# Side-chain swaps in a minibinder against GemA

The starting design was an 82-residue helical minibinder, modelled against the GemA protein from Desulfitobacteriaceae with its second and third helices forming most of the interface.

Target sequence: MARAALKDRNHMIRQIWGMAKELSMTEDELRAAMYQAAGKESMRLCSDKDLYLILCHLGRLKDLKKTQLGYATPQQLWKIRELEKQLGWTDNSKRLRKFMEKYSEIQKLEWLKFKQAGDLIESLKKVLKRERSKKDSQEKLQKA

Starting binder: MEEELLERLREAIRENPNFRFYVAELIALRGDIPKEDAIEIIREYGGFSDENIAVARDLLDYAYSLGEEEAERFYERIEAAQ

Binder F21, Y22, E25, L26, I41 and Y45 surrounded target W17. Nearby, binder L29 lay against target I13, M43 and R44, while acidic side chains paired with target R9, R14, R31 and R44. All structures and outcomes here were computed, with no measured affinities behind them. Each step was compared with the best design so far, called the baseline, and every swap refers to the binder.

## 1. L29A and I41E

The L29A/I41E variant was predicted to lower affinity sharply, and no reliable pose emerged. Alanine shortened the side chain meeting target I13, M43 and R44, while glutamate put charge where isoleucine had covered target R14 and W17. Either could have cost hydrophobic packing.

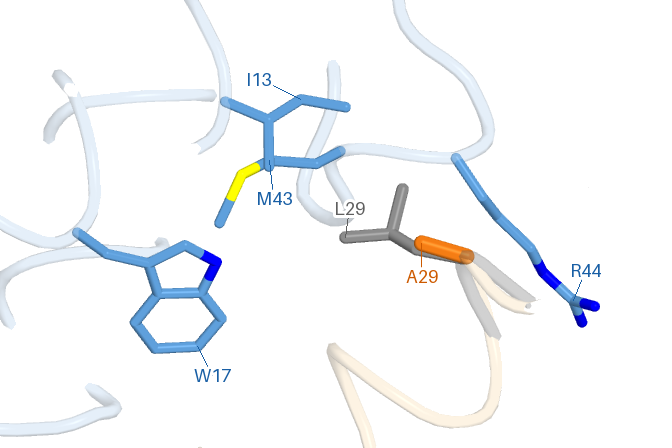
L29A, overlaid on the earlier pose, near target I13, W17, M43 and R44, with the old side chain gray, the new one orange and target residues blue. Dashes in these pictures mark polar contacts in a single prediction; some don't hold up in repeat predictions, and the text doesn't count them.

## 2. F21D and E72N

With F21D and E72N, modelled binding fell far short of the baseline, and placement became uncertain. Aspartate offered little to replace the ring lying against target W17, E27, L30 and R31, and might repel E27. Asparagine removed the charge that had paired with target R44.

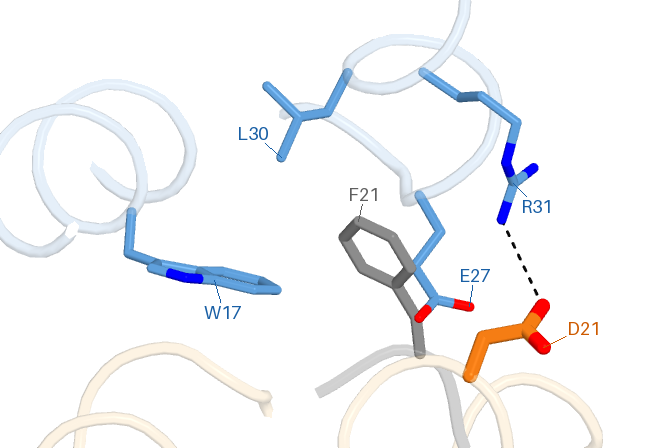
F21D with target W17, E27, L30 and R31.

## 3. D37E and Y45Q

Predicted affinity decreased steeply after D37E and Y45Q, leaving no dependable pose. D37 had hydrogen-bonded to target N10 and paired with R14; Y45 had covered target W17, G18 and K21. Glutamate preserved the charge, making the loss of tyrosine's nonpolar surface the likelier, though unproven, cause.

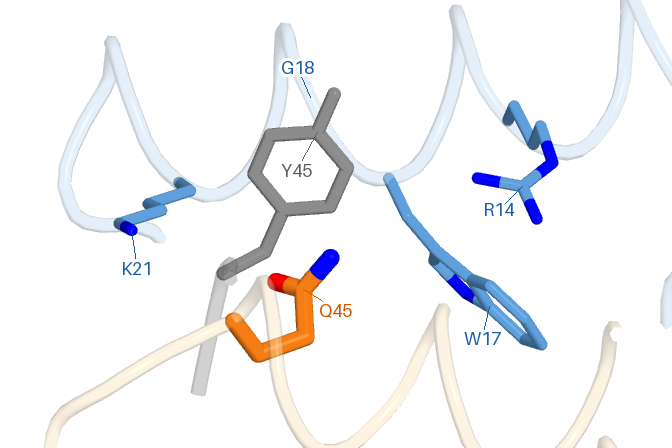
Y45Q with target R14, W17, G18 and K21.

## 4. F21W and D32E

Calculations indicated that F21W with D32E strongly disfavored complex formation, and the binder could not be placed with confidence. Both swaps kept their chemical class but added size, which may have crowded the site beside target W17 and L30 or disturbed the salt bridge to target R9.

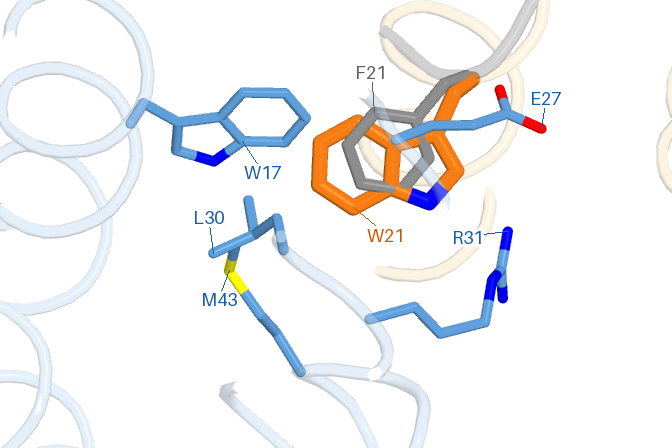
F21W with target W17, E27, L30, R31 and M43.

## 5. F19L and E76R

F19L with E76R probably improved binding, according to the models, and both entered the baseline. Neither position, in helices 2 and 5 respectively, touched the target consistently before or after. Binder I33 gained contact with target I13, but the contacts did not otherwise explain the result.

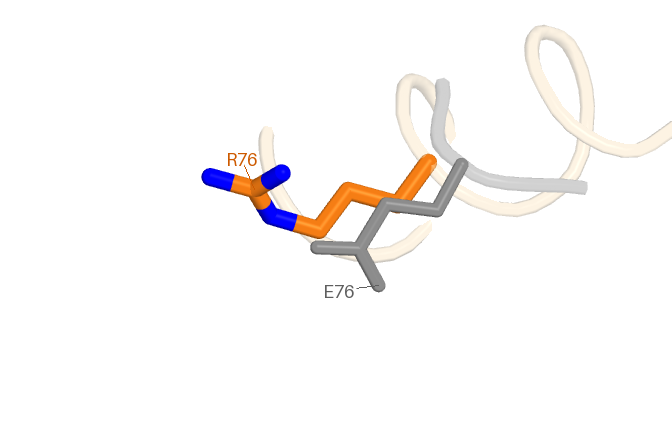
E76R, with no target residue close enough to draw.

## 6. L29V and Y45W

The L29V/Y45W variant was classed by prediction as strongly affinity-lowering and lacked a trustworthy pose. Valine may have been too short to reach target I13 and M43, and tryptophan too bulky beside target W17 and G18.

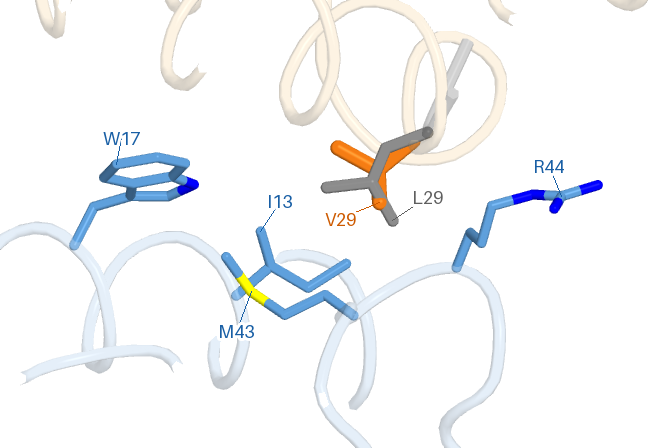
L29V with target I13, W17, M43 and R44.

## 7. L26I and Y45L

Predicted binding with L26I and Y45L paralleled the baseline, which was retained. Both new side chains still met target W17; L45 lost target G18 but made a backbone hydrogen bond to K21. Binder L29 and I33 gained contact with W17 as F21 lost it, suggesting compensatory repacking. An aromatic ring at position 45 thus appeared dispensable here.

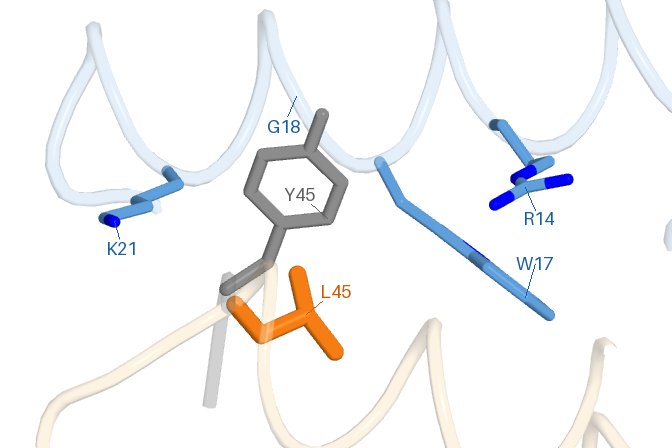
Y45L with target R14, W17, G18 and K21.

## 8. F21K and Y75M

Following F21K and Y75M, computed affinity dropped greatly and no convincing pose remained. Y75, in helix 5, had only grazed target R44. Suspicion therefore fell more on lysine, which replaced a well-packed ring with a flexible cation near target R31.

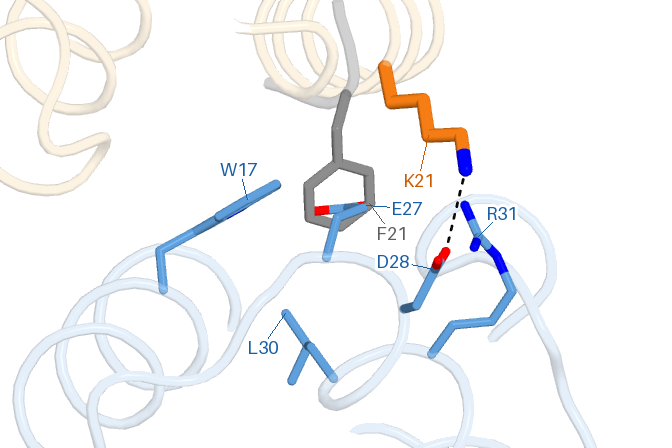
F21K with target W17, E27, D28, L30 and R31.

## 9. F21R and L26G

In the calculations, F21R with L26G heavily disfavored association, and the pose was unresolved. Both original side chains had rested on target W17. Arginine brought charge to that surface, while glycine removed a side chain and may have loosened helix 2.

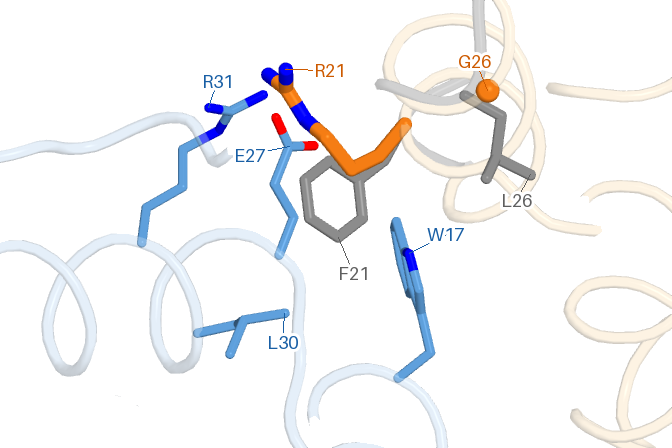
F21R and L26G, overlaid on the earlier pose, with target W17, E27, L30 and R31.

## 10. D37E and E72D

D37E with E72D was predicted to impair binding. E37 preserved the hydrogen bond to target N10, but the shorter D72 no longer reached target R44. That lost salt bridge was the most direct explanation.

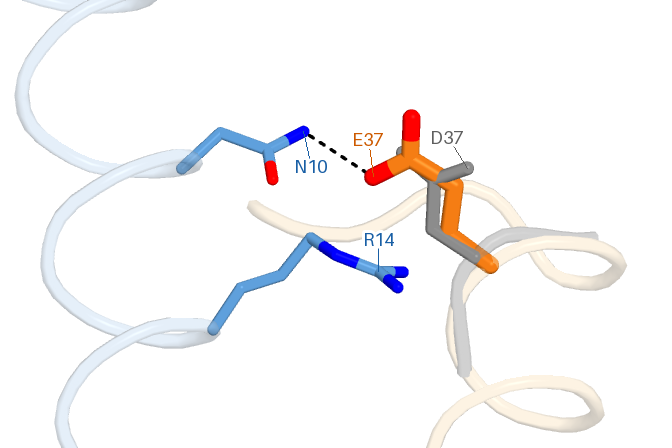
D37E with target N10 and R14.

## 11. D37T and E44M

The D37T/E44M variant was rated as greatly reducing predicted affinity. T37 exchanged a hydrogen bond to target N10 for contact with R14, and M44 gave up a salt bridge to R14, merely brushing target K21. Binder E40 paired with R14 instead, apparently without compensating, while binder E25 lost its bond to the target M43 backbone.

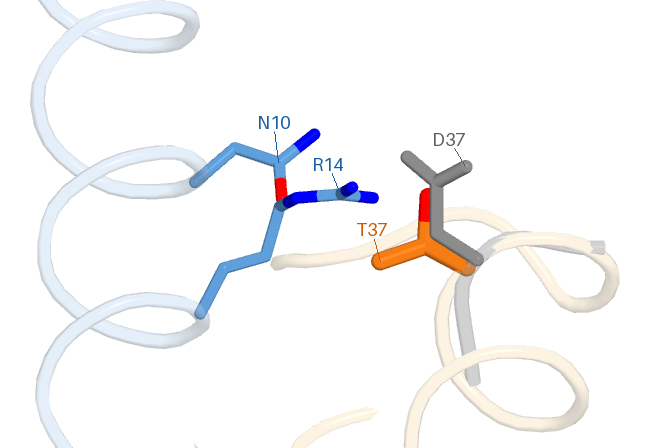
D37T with target N10 and R14.

## 12. F21Y and E25R

Modelled binding with F21Y and E25R greatly underperformed the baseline, without a credible pose. E25 had paired with target R31 and hydrogen-bonded to S42 and the M43 backbone. Reversing its charge plausibly broke this network, obscuring any effect of the added hydroxyl at position 21.

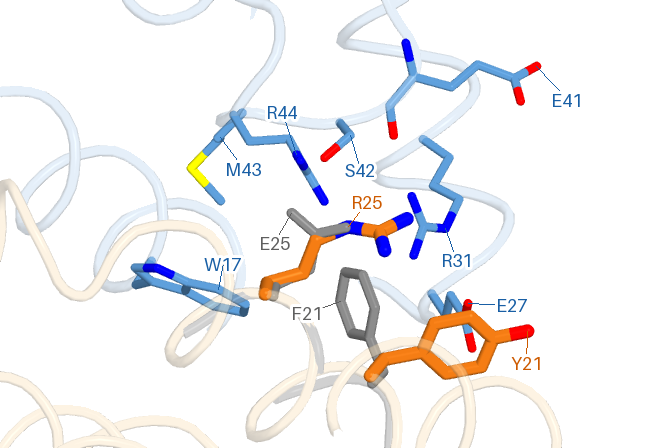
E25R and F21Y, overlaid on the earlier pose, with target W17, E27, R31, E41, S42, M43 and R44.

## 13. Y22M and E40S

Predicted affinity increased after Y22M and E40S, and both were carried forward. Methionine maintained contact with target W17, while serine hydrogen-bonded to target R14, which E40 had only skimmed. That bond may have helped, although binder L26 lost contact with W17 and neither swap was tested alone.

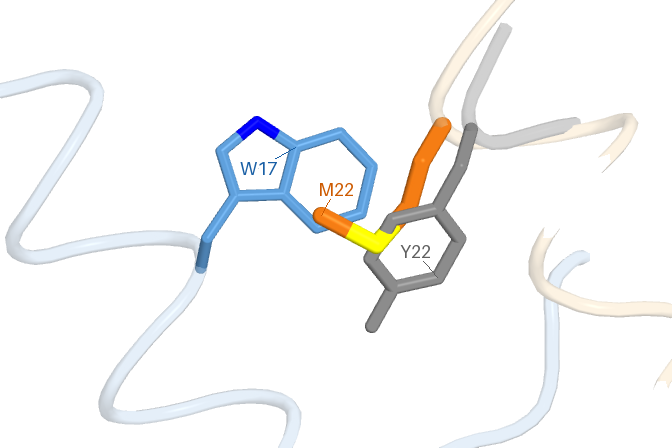
Y22M with target W17.

## 14. F21R and Y75Q

Calculations suggested that F21R with Y75Q strongly opposed complex formation, again leaving the pose uncertain. Arginine displaced the ring beside target W17 and L30, and glutamine removed another that now lay against target R44. The repeated setback pointed toward F21R without isolating it.

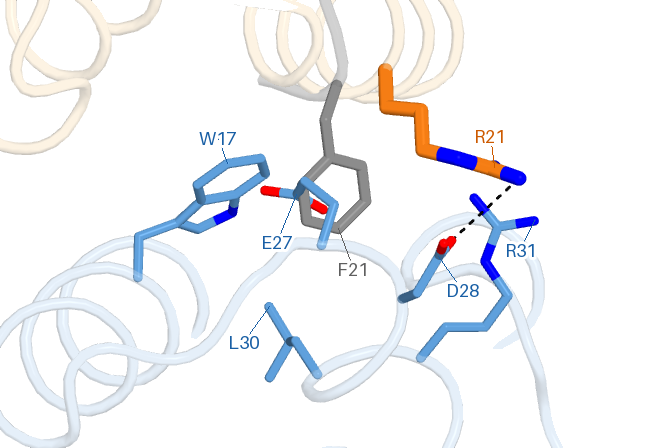
F21R with target W17, E27, D28, L30 and R31.

## 15. E44I and Y45E

E44I with Y45E probably weakened binding greatly, by the models' estimate. I44 made a backbone hydrogen bond to target K21 but could not pair with R14, and binder D37 also lost its bridge to that arginine. E45 lay against target R14, W17 and G18, apparently a poor substitute for tyrosine's nonpolar surface.

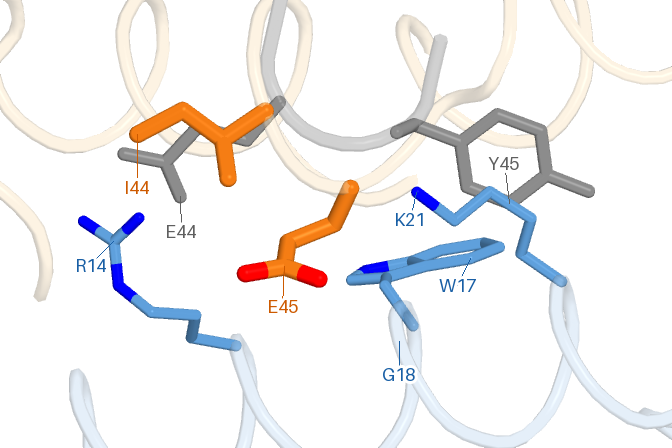
Y45E and E44I with target R14, W17, G18 and K21.

## 16. A28G and D37E

The A28G/D37E variant was predicted to enhance affinity and became the baseline. Glycine reduced contact with target R44, while E37 kept the salt bridge to target R14 but released N10. Binder Y45 gained contact with target R14 and G18, and E44 a backbone bond to K21, suggesting that helix 3 had settled more favorably. D37E had accompanied losses in steps 3 and 10, so its value may have depended on context.

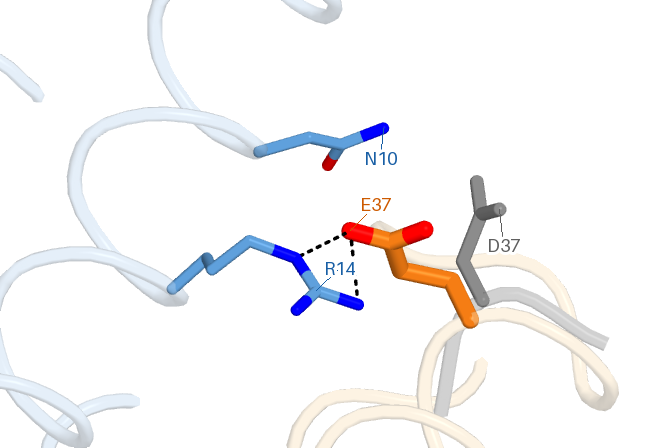
D37E with target N10 and R14.

## 17. E25T and S40W

With E25T and S40W, predicted binding trailed the baseline by a wide margin. Threonine touched target W17 and M43 but lost the polar links to R31, S42 and M43. Tryptophan rested on target R14 in place of serine's hydrogen bond, and binder E44 lost its bridge there. Packing seemingly could not replace these polar interactions.

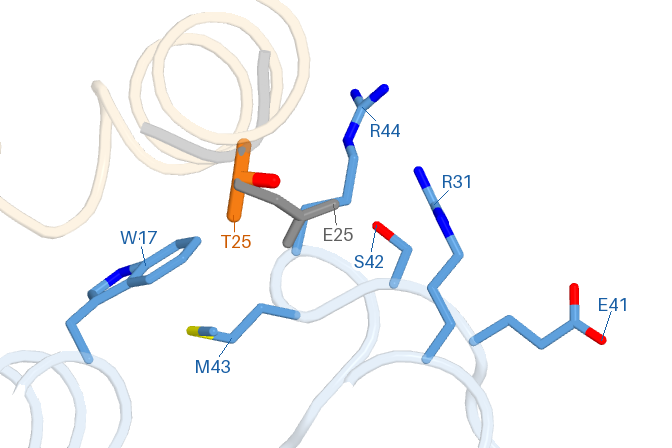
E25T with target W17, R31, E41, S42, M43 and R44.

## 18. I33N and S40D

Computed affinity was maintained after I33N and S40D, and the baseline stood. Loop residue 33 lost contact with target N10, and D40 scarcely reached target R14. New backbone hydrogen bonds, from binder I27 to target R44 and binder R30 to target N10, may have offset these losses.

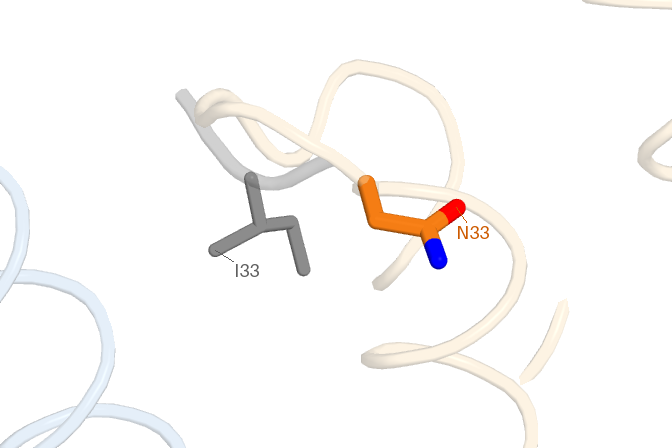
I33N, with the old binder overlaid on the new pose and no target residue close enough to draw.

## 19. F21H and Y45I

Calculations indicated that F21H with Y45I disfavored complex formation. Histidine retained phenylalanine's contacts with target W17, E27, L30 and R31, though with a more polar ring. Isoleucine kept target R14 and W17 but lost G18 and K21. Either change could have weakened the packing.

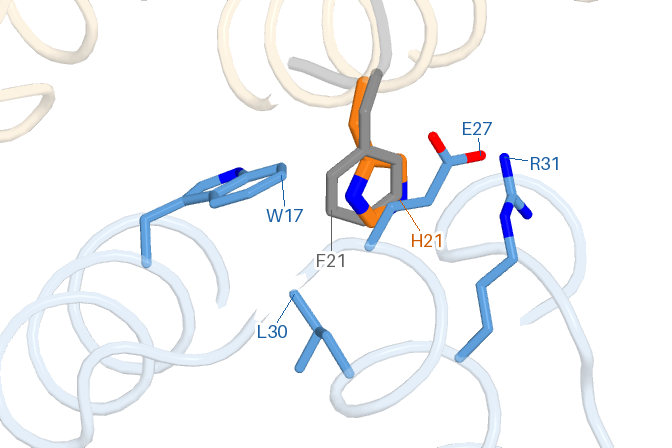
F21H with target W17, E27, L30 and R31.

## The resulting design

The best design came from step 16 and carried F19L, Y22M, A28G, D37E, E40S and E76R. Its predicted binding was far better than that of the start, with a confidently modelled interface.

Final binder: MEEELLERLREAIRENPNLRFMVAELIGLRGDIPKEEAISIIREYGGFSDENIAVARDLLDYAYSLGEEEAERFYRRIEAAQ

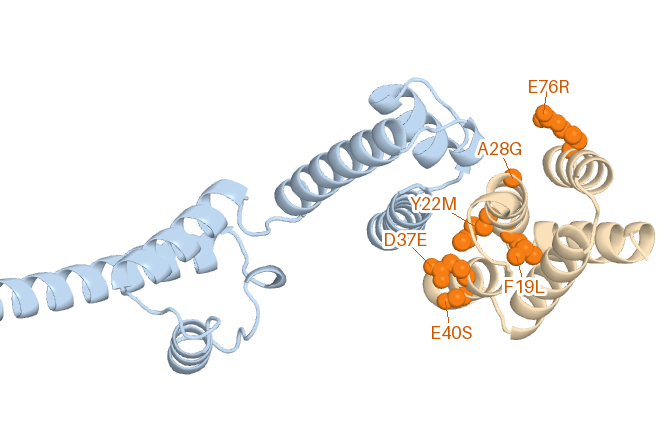
The final complex, with the target pale blue, the binder pale orange and side chains differing from the start as orange spheres.

## What the predictions favored

The predictions favored a hydrophobic collar around target W17, formed by binder F21, M22, I41 and Y45, with L29 reaching target I13 and M43. Every variant replacing F21 or L29 fared worse, though each also carried another swap. Position 45 suited tyrosine and tolerated leucine alongside L26I, whereas variants bearing glutamine, glutamate, tryptophan or isoleucine there lost ground.

Around this collar, the models favored acidic partners for the target's arginines: binder E25 for R31, D32 for R9, E37 and E44 for R14, and the full reach of E72 for R44. E25 also bonded to target S42 and the M43 backbone, and a small serine at binder position 40 supplied a hydrogen bond to R14. The predictions argued against adding charge to the collar, shortening L29, and removing the acids at binder positions 25 and 44.